Designing a minibinder for a Clostridium DjlA domain protein

How can a small helical protein grip a surface where greasy side chains lie among acids, bases and exposed backbone? Covering nonpolar groups is generally favorable, but every polar group stripped of water needs a new partner. That is the problem posed by our target, the co-chaperone DjlA N-terminal domain-containing protein from Clostridium.

Target sequence: MFLKEFNTNEKRAFANLIYMLADVDKVIARNEKKIIKEYLNELEIKEENFSKMTYAEVVYNFKQSSDRIKKIAYFELLGLALVDGNYEEQEIDYLDKVANDLGITRAKKIAFANFFYNFKNIHKVSVIKTEGKEINLEAEAEKLF

Starting binder, 76 residues: EDDDEAEALKDFLQNLIKSIEDMMKSSGSSGDAKELYAAAVAAYNSADGFDDDDFFRKIFKLIFKVPKLLRKAKQQ

The two are predicted to dock like this:
Amino acid sequence: MFLKEFNTNEKRAFANLIYMLADVDKVIARNEKKIIKEYLNELEIKEENFSKMTYAEVVYNFKQSSDRIKKIAYFELLGLALVDGNYEEQEIDYLDKVANDLGITRAKKIAFANFFYNFKNIHKVSVIKTEGKEINLEAEAEKLF
Amino acid sequence: EDDDEAEALKDFLQNLIKSIEDMMKSSGSSGDAKELYAAAVAAYNSADGFDDDDFFRKIFKLIFKVPKLLRKAKQQ
């Protein structure tokens, strides 16, 4: 959704966060291969061009980025993690570590959680209708950054 | 601001608490339902001064586990 705002180094770093998420929970790796491929396509990353990074390298890279980019990184990673609806504590711990290491405030964690609770299982929806009213999810998410 | 976000959290948690209560009234109480209810109430009671390092775990578990529990109750 907001992955286009990443520069080349940020796209690499975020791709590593995706693979680390999949490694933390083998169920996600098995059930969500299609969705992970969609994210990698949005990042414009081919497997042959993938460059592995350590977690420390990923965090260091994002610490050089703006607060907006850090919020987008966490938001998009959280959205990916929520796709299957069955969550393990290992994933929760990983996501919270990422949020803390990227400096995501408690207020912002609440705002993101509330957004995804209202629009659960959404990873690539621009507009939805509820009670006859159109809601632009990109415009609503934009308010969070 | 921070006050507005704390109020949003309380509203969110009230909605979750109500969902669990309604399920327990219609389908009976299970150990999982009681555990999630207690967790939601504890989070609600601490929301005004919520500085807990475990905040993310508490909120995140609720947004995944409550809908799953409600779906199971419907299938019975």

Every structure and every effect on binding described here is computed rather than measured. Each variant is built on, and compared with, the best design so far, which we call the template. Changes always refer to the binder.

1. What is the net effect on binding of R71K, in helix 3? Prediction: no net effect. One positive side chain replaces another. Neither design settles reliably on the target, so there are no contacts to interpret, and the starting design remains the template.

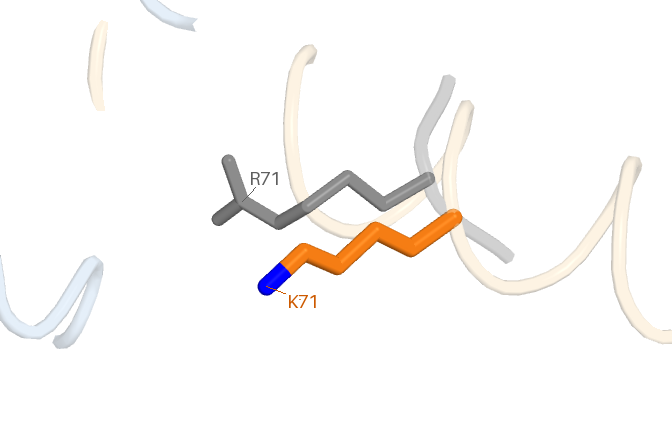
R71K is shown with the old binder laid onto the new pose, the old side chain gray and the new one orange; target residues, blue in close-ups, are too distant to appear. Throughout, dashed lines are the polar contacts of just the one model drawn; only those that persist from model to model count as bonds in the text.

2. Does F56Y, also in helix 3, leave affinity intact? Prediction: yes, affinity is about the same. The ring acquires a hydroxyl, but with the binder's placement still uncertain, we cannot say whether it finds a partner. We keep F56.

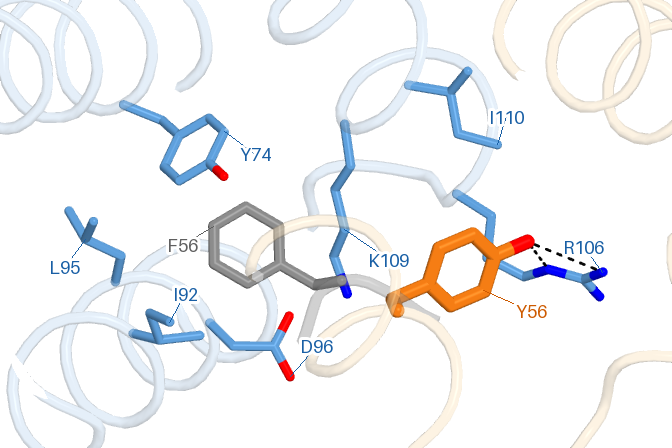
F56Y is shown with target residues including Y74, R106, K109 and I110.

3. Does the I63V variant gain or lose affinity for the target? Prediction: it gains affinity. A credible pose now emerges, with V63 of helix 3 against the target's L82 and A113. Valine is one carbon smaller and may let the helix sit more comfortably on this nonpolar patch, though we lack a reliable earlier pose for comparison. This variant becomes the template.

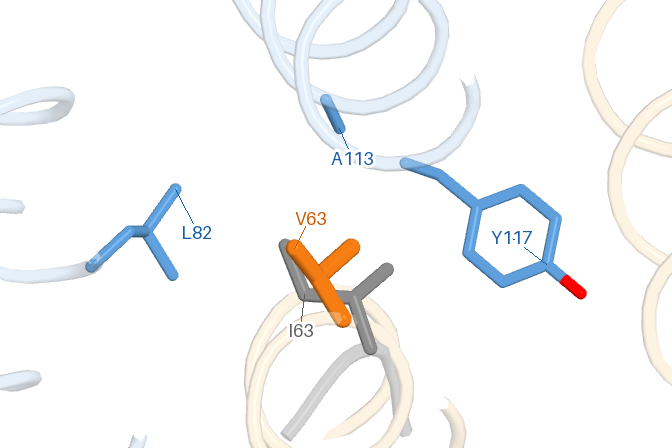
I63V is shown with the target's L82, A113 and Y117.

4. What does E5D, in helix 1, do to binding overall? Prediction: no net effect. Glutamate rests on the target's A107, whereas the shorter aspartate only grazes A107 and I110. The charge is preserved, and the lost packing seems to matter little. E5 stays.

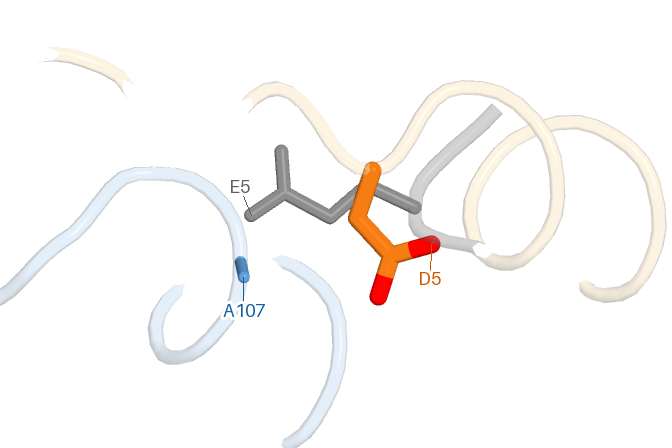
E5D is shown beside the target's A107.

5. Is affinity preserved with N15K, in helix 1? Prediction: yes, it is intact. Asparagine brushes the target's Y117, while lysine reaches the target's N118 to form a hydrogen bond. Such a bond may be worth little more than the bonds to water it replaces. The template is unchanged.

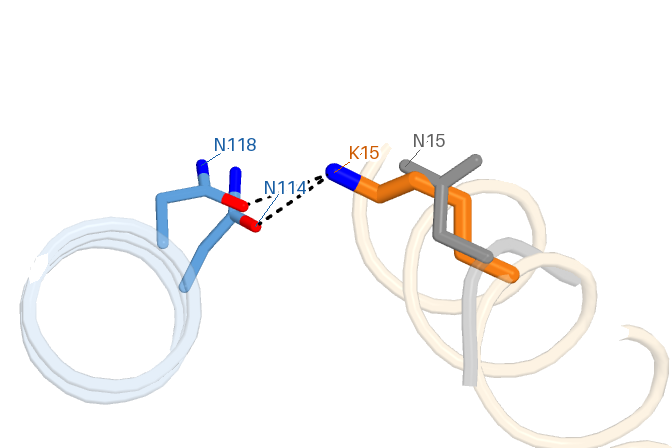
N15K is shown with the target's N114 and N118.

6. Can you tell whether F12M/L16M/K61R/P67M gains or loses affinity? Prediction: it gains affinity. In helix 1, M12 keeps the target's A113 and N114 but leaves Y117, which M16 touches as leucine did. In helix 3, R61 trades the target's Y87 for packing on I92 and salt bridges to E89 and D93. Proline 67 meets the target's Y117 and K120; methionine, generally a better helix former, covers L82, A113, F116 and Y117. The pose shifts: binder N15 gains packing and a backbone hydrogen bond with target Y117, binder D53 pairs with target R106, and binder F60 and V63 lose some packing. Better nonpolar coverage and charge pairing are both plausible causes, but no change is isolated. All four carry forward.

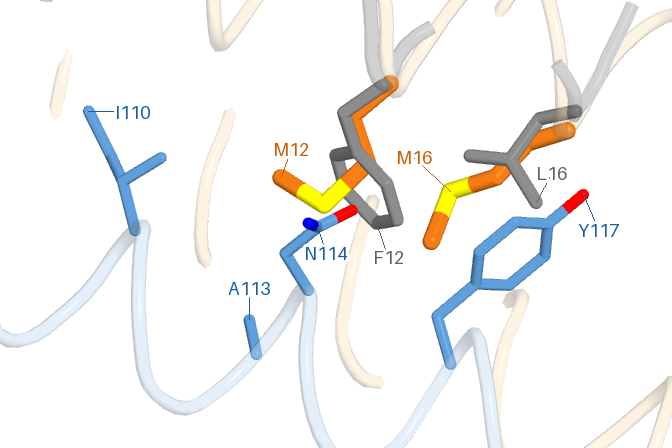
F12M and L16M are shown with the target's I110, A113, N114 and Y117.

7. What is the net effect of A8S/F50Y/K65M/R71F? Prediction: a large loss in binding. In helix 3, M65 keeps the target's Y87 but loses I92 and the salt bridge to E89. F71 keeps the target's L82 but gives up arginine's packing on K120 and hydrogen bonds to the backbone of F116 and K120. Loop residue 50 loses a backbone hydrogen bond to target R106, while position 8 in helix 1 skims target I110 either way. Losing these polar links probably hurts, although we cannot divide the blame. None of the changes is kept.

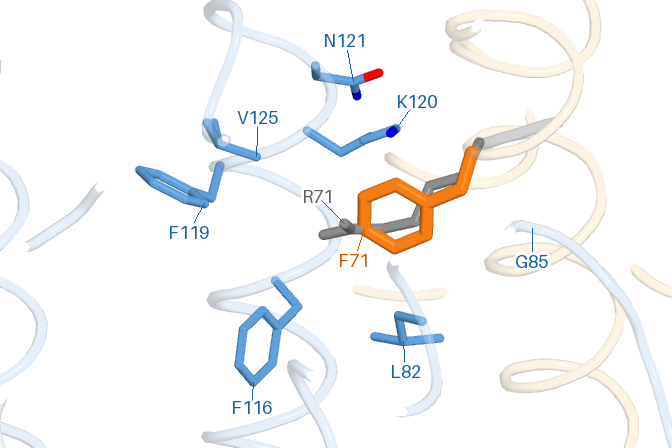
R71F is shown with target residues including L82, F116 and K120.

8. Does L70F, in helix 3, leave affinity intact? Prediction: no, affinity drops. Phenylalanine retains leucine's contact with the target's Y117 and adds K120. Farther along the helix, however, binder R57 stops packing against target D96, and binder F60 leaves target A113. The larger ring may disturb how the helix sits in this template, which keeps L70.

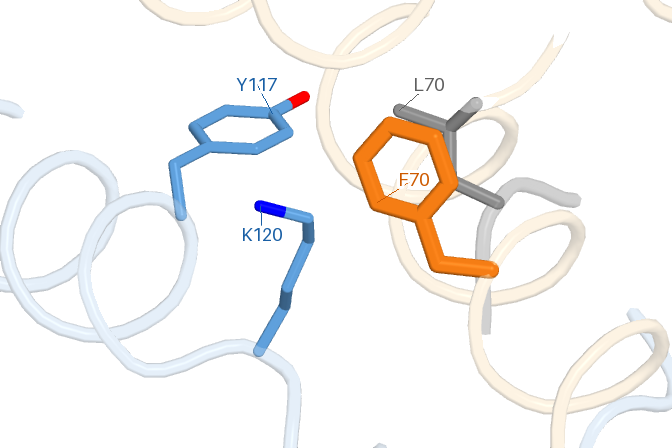
L70F is shown with the target's Y117 and K120.

9. Does M12L/D53Q/F64M/K72L gain or lose affinity? Prediction: it loses affinity. F64, in helix 3, nestles among the target's L78, A81, L82, E91, I92 and L95; methionine reaches only L82, Y87 and I92, suggesting a poorer fit to this largely nonpolar pocket. On the same helix, Q53 loses the salt bridge to target R106, and L72 loses lysine's contact with target G85 and hydrogen bond to N86. L12 exchanges target A113 for Y117. Any of these could contribute, and the template stands.

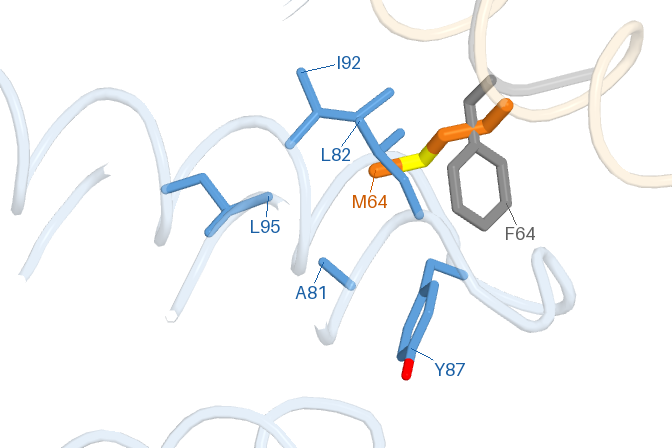
F64M is shown with the target's A81, L82, Y87, I92 and L95, the old binder laid onto the new pose.

10. What happens to binding, on balance, with N15K/D52V? Prediction: no net effect. K15 replaces a backbone hydrogen bond to the target's Y117 with hydrogen bonds to N114 and N118. V52, in helix 3, leans on target R106, which aspartate hardly reaches, and binder D2 and E5 form salt bridges to that arginine. Losses may offset these additions: binder R61 no longer pairs with target D93, and binder R57 and F60 shed some packing. Neither change is adopted.

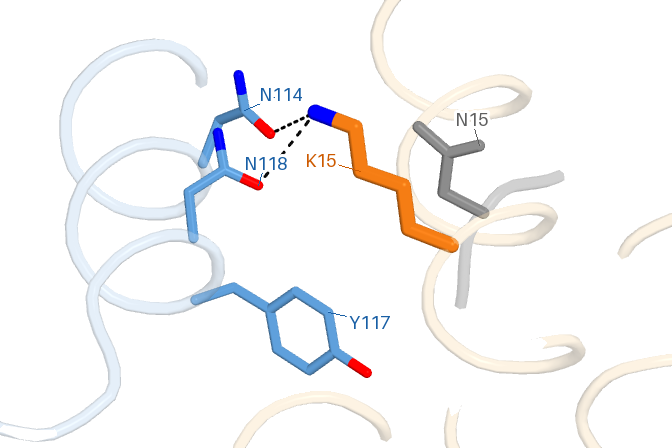
N15K is shown with the target's N114, Y117 and N118.

11. Is affinity preserved with K68N, in helix 3? Prediction: no, it drops. Lysine lies along the target's G85 to Y87 loop, donates hydrogen bonds to the backbone of A81, D84 and N86, and pairs with E91. Asparagine manages only packing and a hydrogen bond at G85. In this pose the site appears to reward lysine's reach and charge, and K68 stays.

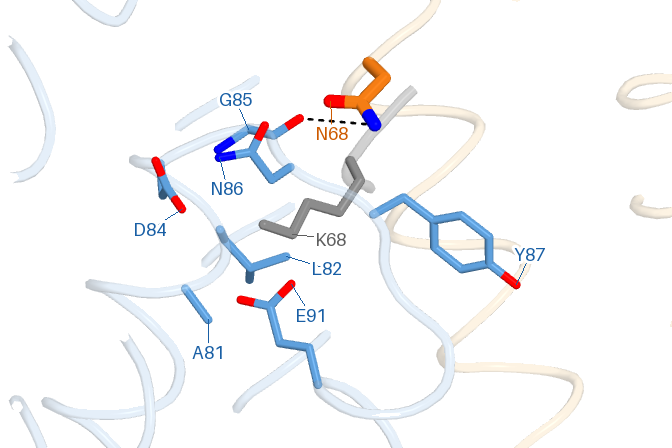
K68N is shown with target residues including A81, D84, G85, N86 and E91.

12. Which way does affinity move with N15W/K72H? Prediction: it falls sharply. In the template, N15 engages the target's Y117, and K72 its G85 and N86. The variant cannot be placed with confidence, so there are no new contacts to explain the result. Tryptophan's bulk or histidine's shorter reach and weaker charge could be responsible. Both changes are discarded.

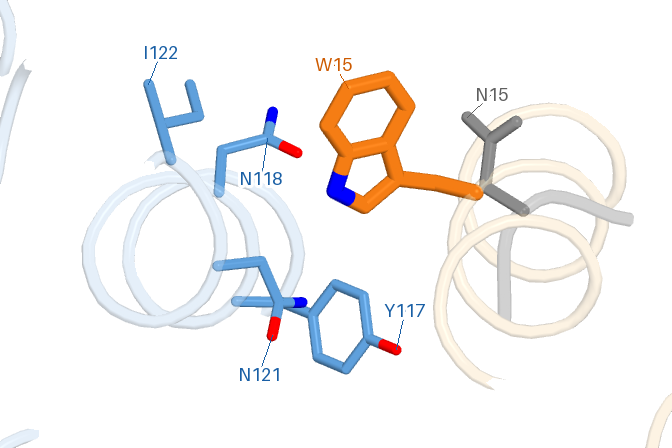
N15W is shown with the target's Y117, N118, N121 and I122.

13. What is the net effect of S19D/D52V/K68N/L70F? Prediction: a net gain in binding. D19, in helix 1, preserves serine's hydrogen bond to the target's Y117 and adds a salt bridge to K120. V52 again rests on target R106, with binder D2 and E5 pairing alongside it. N68 gives up lysine's network and touches only target G85, while F70 moves from target Y117 to K120 and K124. Elsewhere, binder F60 regains target L78, but binder N15 leaves Y117 and binder F56 leaves R106. Notice that K68N and L70F are each unfavorable alone, so context seems to matter. The D19 salt bridge is an attractive explanation, but it is not tested separately. All four changes enter the template.

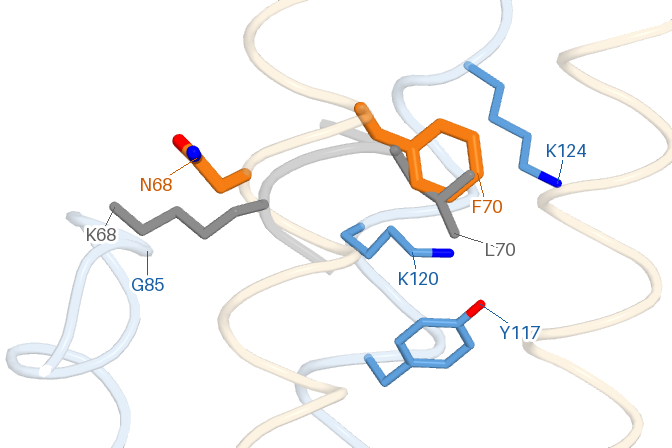
K68N and L70F are shown with the target's G85, Y117, K120 and K124, the old binder laid onto the new pose.

14. Does E1S, at the binder's amino terminus, leave affinity as it is? Prediction: no, affinity actually increases. Neither residue makes lasting contact with the target, so the contacts do not explain this. Removing one charge from a very acidic stretch might help indirectly. S1 carries forward.

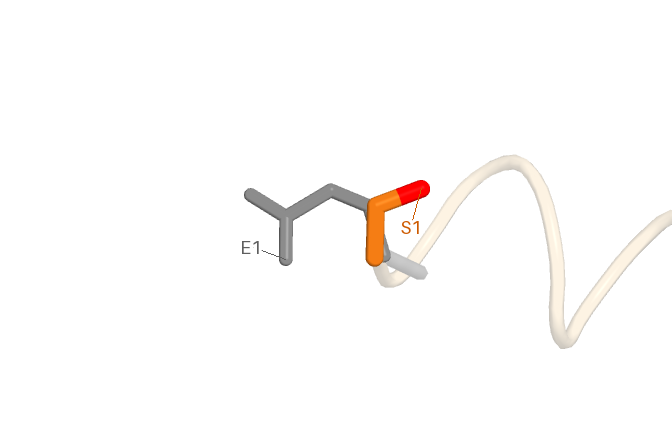
E1S is shown with no target residue near enough to draw.

15. Does V52Q/M67W gain or lose affinity? Prediction: it loses affinity. Glutamine, like valine, lies against the target's R106. Tryptophan keeps methionine's contacts with the target's L82, F116 and K120, exchanges Y117 for F119, and adds a hydrogen bond to the L82 backbone. These contacts offer no clear cause, though a rigid indole may fit less easily than a flexible chain. We retain V52 and M67.

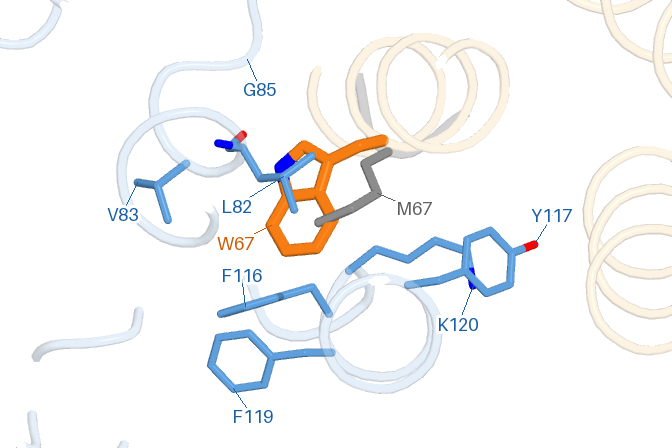
M67W is shown with target residues including L82, F116, Y117 and F119.

16. What does F50M/R71K do to binding overall? Prediction: a net gain. Loop position 50 has no persistent target contact before or after. Arginine 71 hydrogen bonds to the backbone of the target's L82, whereas lysine bonds to that of L82, V83 and G85 and rests against V83. An ammonium group suits the carbonyls exposed where a helix ends. Binder V63, F64 and N68 also pick up target L82, E91 and N86, respectively. Still, R71K alone is neutral in the starting design, so any benefit may need an established pose, and F50M may contribute. Both are kept.

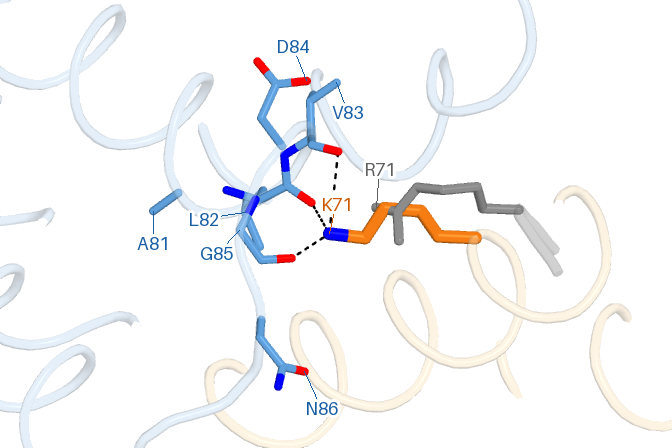
R71K is shown with the target's A81 through N86.

17. Does D2N/E5N/F70I/K74R leave affinity intact? Prediction: no, affinity drops. Neutralizing the two helix 1 acids removes their salt bridges to the target's R106, and N5 retains packing only with I110. In helix 3, I70 loses the ring's contact with target K120, while position 74 stays at the fringe. Binder R57 also loses its salt bridge to target E89. Weaker charge pairing is a reasonable inference, though lost packing may share the blame. The template stands.

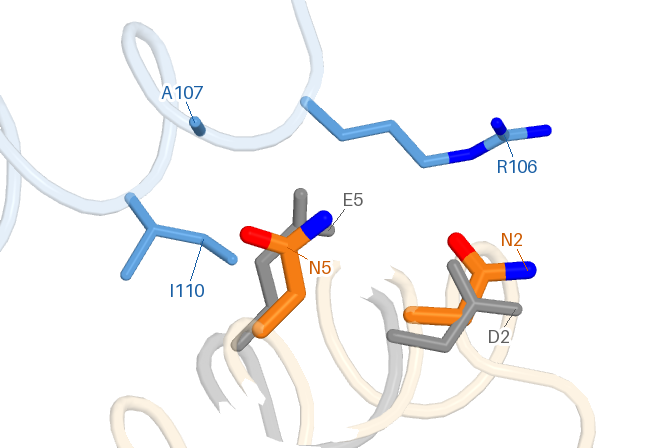
E5N and D2N are shown with the target's R106, A107 and I110.

18. Can you tell whether N68K gains or loses affinity? Prediction: neither; affinity is about the same. Lysine touches and hydrogen bonds to the target's N86, just as asparagine does, without rebuilding its earlier network. Meanwhile binder K71 loses its bonds to the backbone of target L82 and G85. Perhaps the two lysines compete for one region, which would explain why K68 is preferred in the older template but not here. N68 stays.

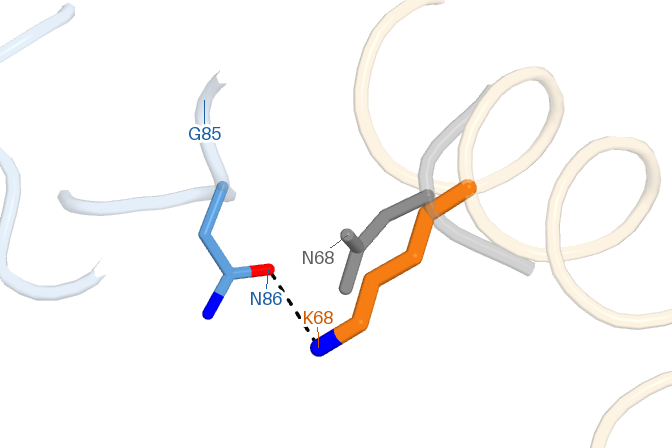
N68K is shown with the target's G85 and N86.

19. What is the net effect of A6R/N68K/F70K/K71R? Prediction: no net effect on binding. Position 6, in helix 1, stays clear of the target, and K68 keeps asparagine's hold on target N86. R71 bonds to the backbone of the target's L82 and G85 but loses V83. K70 leaves target K120, as does the salt bridge from binder D19. Binder D53 gains packing with target R106, while binder F64 loses target L78. The contacts do not show why the losses are tolerated, but they caution against treating the D19 bridge as essential. The template is unchanged.

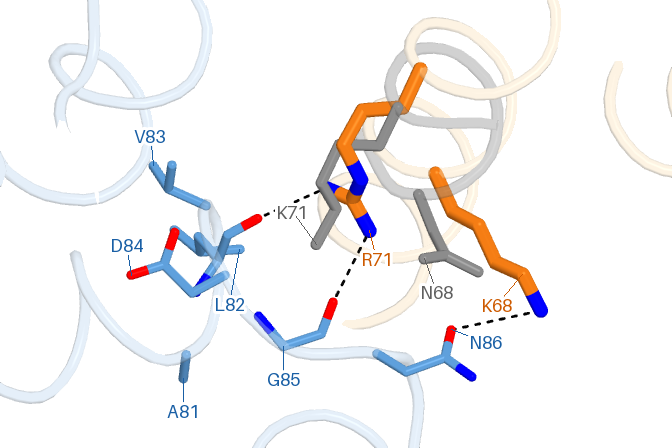
K71R and N68K are shown with the target's A81 through N86.

The best design overall is variant 16, which has a confidently modelled interface and is predicted to bind far better than the start. It carries E1S/F12M/L16M/S19D/F50M/D52V/K61R/I63V/P67M/K68N/L70F/R71K.

Final sequence: SDDDEAEALKDMLQNMIKDIEDMMKSSGSSGDAKELYAAAVAAYNSADGMDVDDFFRKIFRLVFKVMNLFKKAKQQ

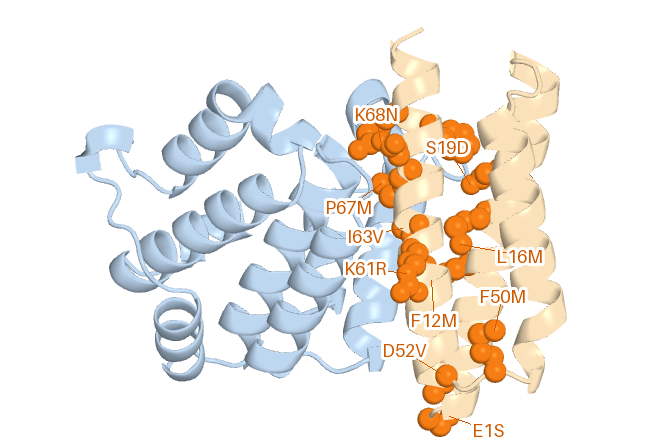
The whole final complex is shown with the target pale blue, the binder pale orange and the side chains that differ from the start as orange spheres.

So what does this target want from a binder? The predictions favor a nonpolar center supplied mainly by helix 3. Binder F64 fills the pocket around the target's L78, A81, L82, I92 and L95, with a second ring, binder F60, beside it. A small valine at 63 and a flexible methionine at 67 span the target's L82 and Y117. From helix 1, M12 and M16 cover the target's A113, N114 and Y117.

Around that center, the predictions favor complementary polar groups. Binder acids at 2, 5 and 53 surround the target's R106, against which binder V52 and F56 also lie. Binder arginines at 57 and 61 face the target's acidic patch of E89, D93 and D96, and binder D19 meets its Y117 and K120. Hydrogen bond donors at binder positions 68 and 71 serve the target's L82 to N86 stretch. Many of these preferences rest on grouped changes and modelled contacts, so their individual weights are uncertain.

The predictions disfavor combinations that neutralize the acids facing target R106, replace the binder's basic residues at 65, 71 or 72 with nonpolar ones, remove the ring at 64, or put tryptophan at 15 or 67. They also show that an added contact need not improve a design, and that the preferred side chain at 68, and perhaps at 70 and 71, depends on the rest of the binder.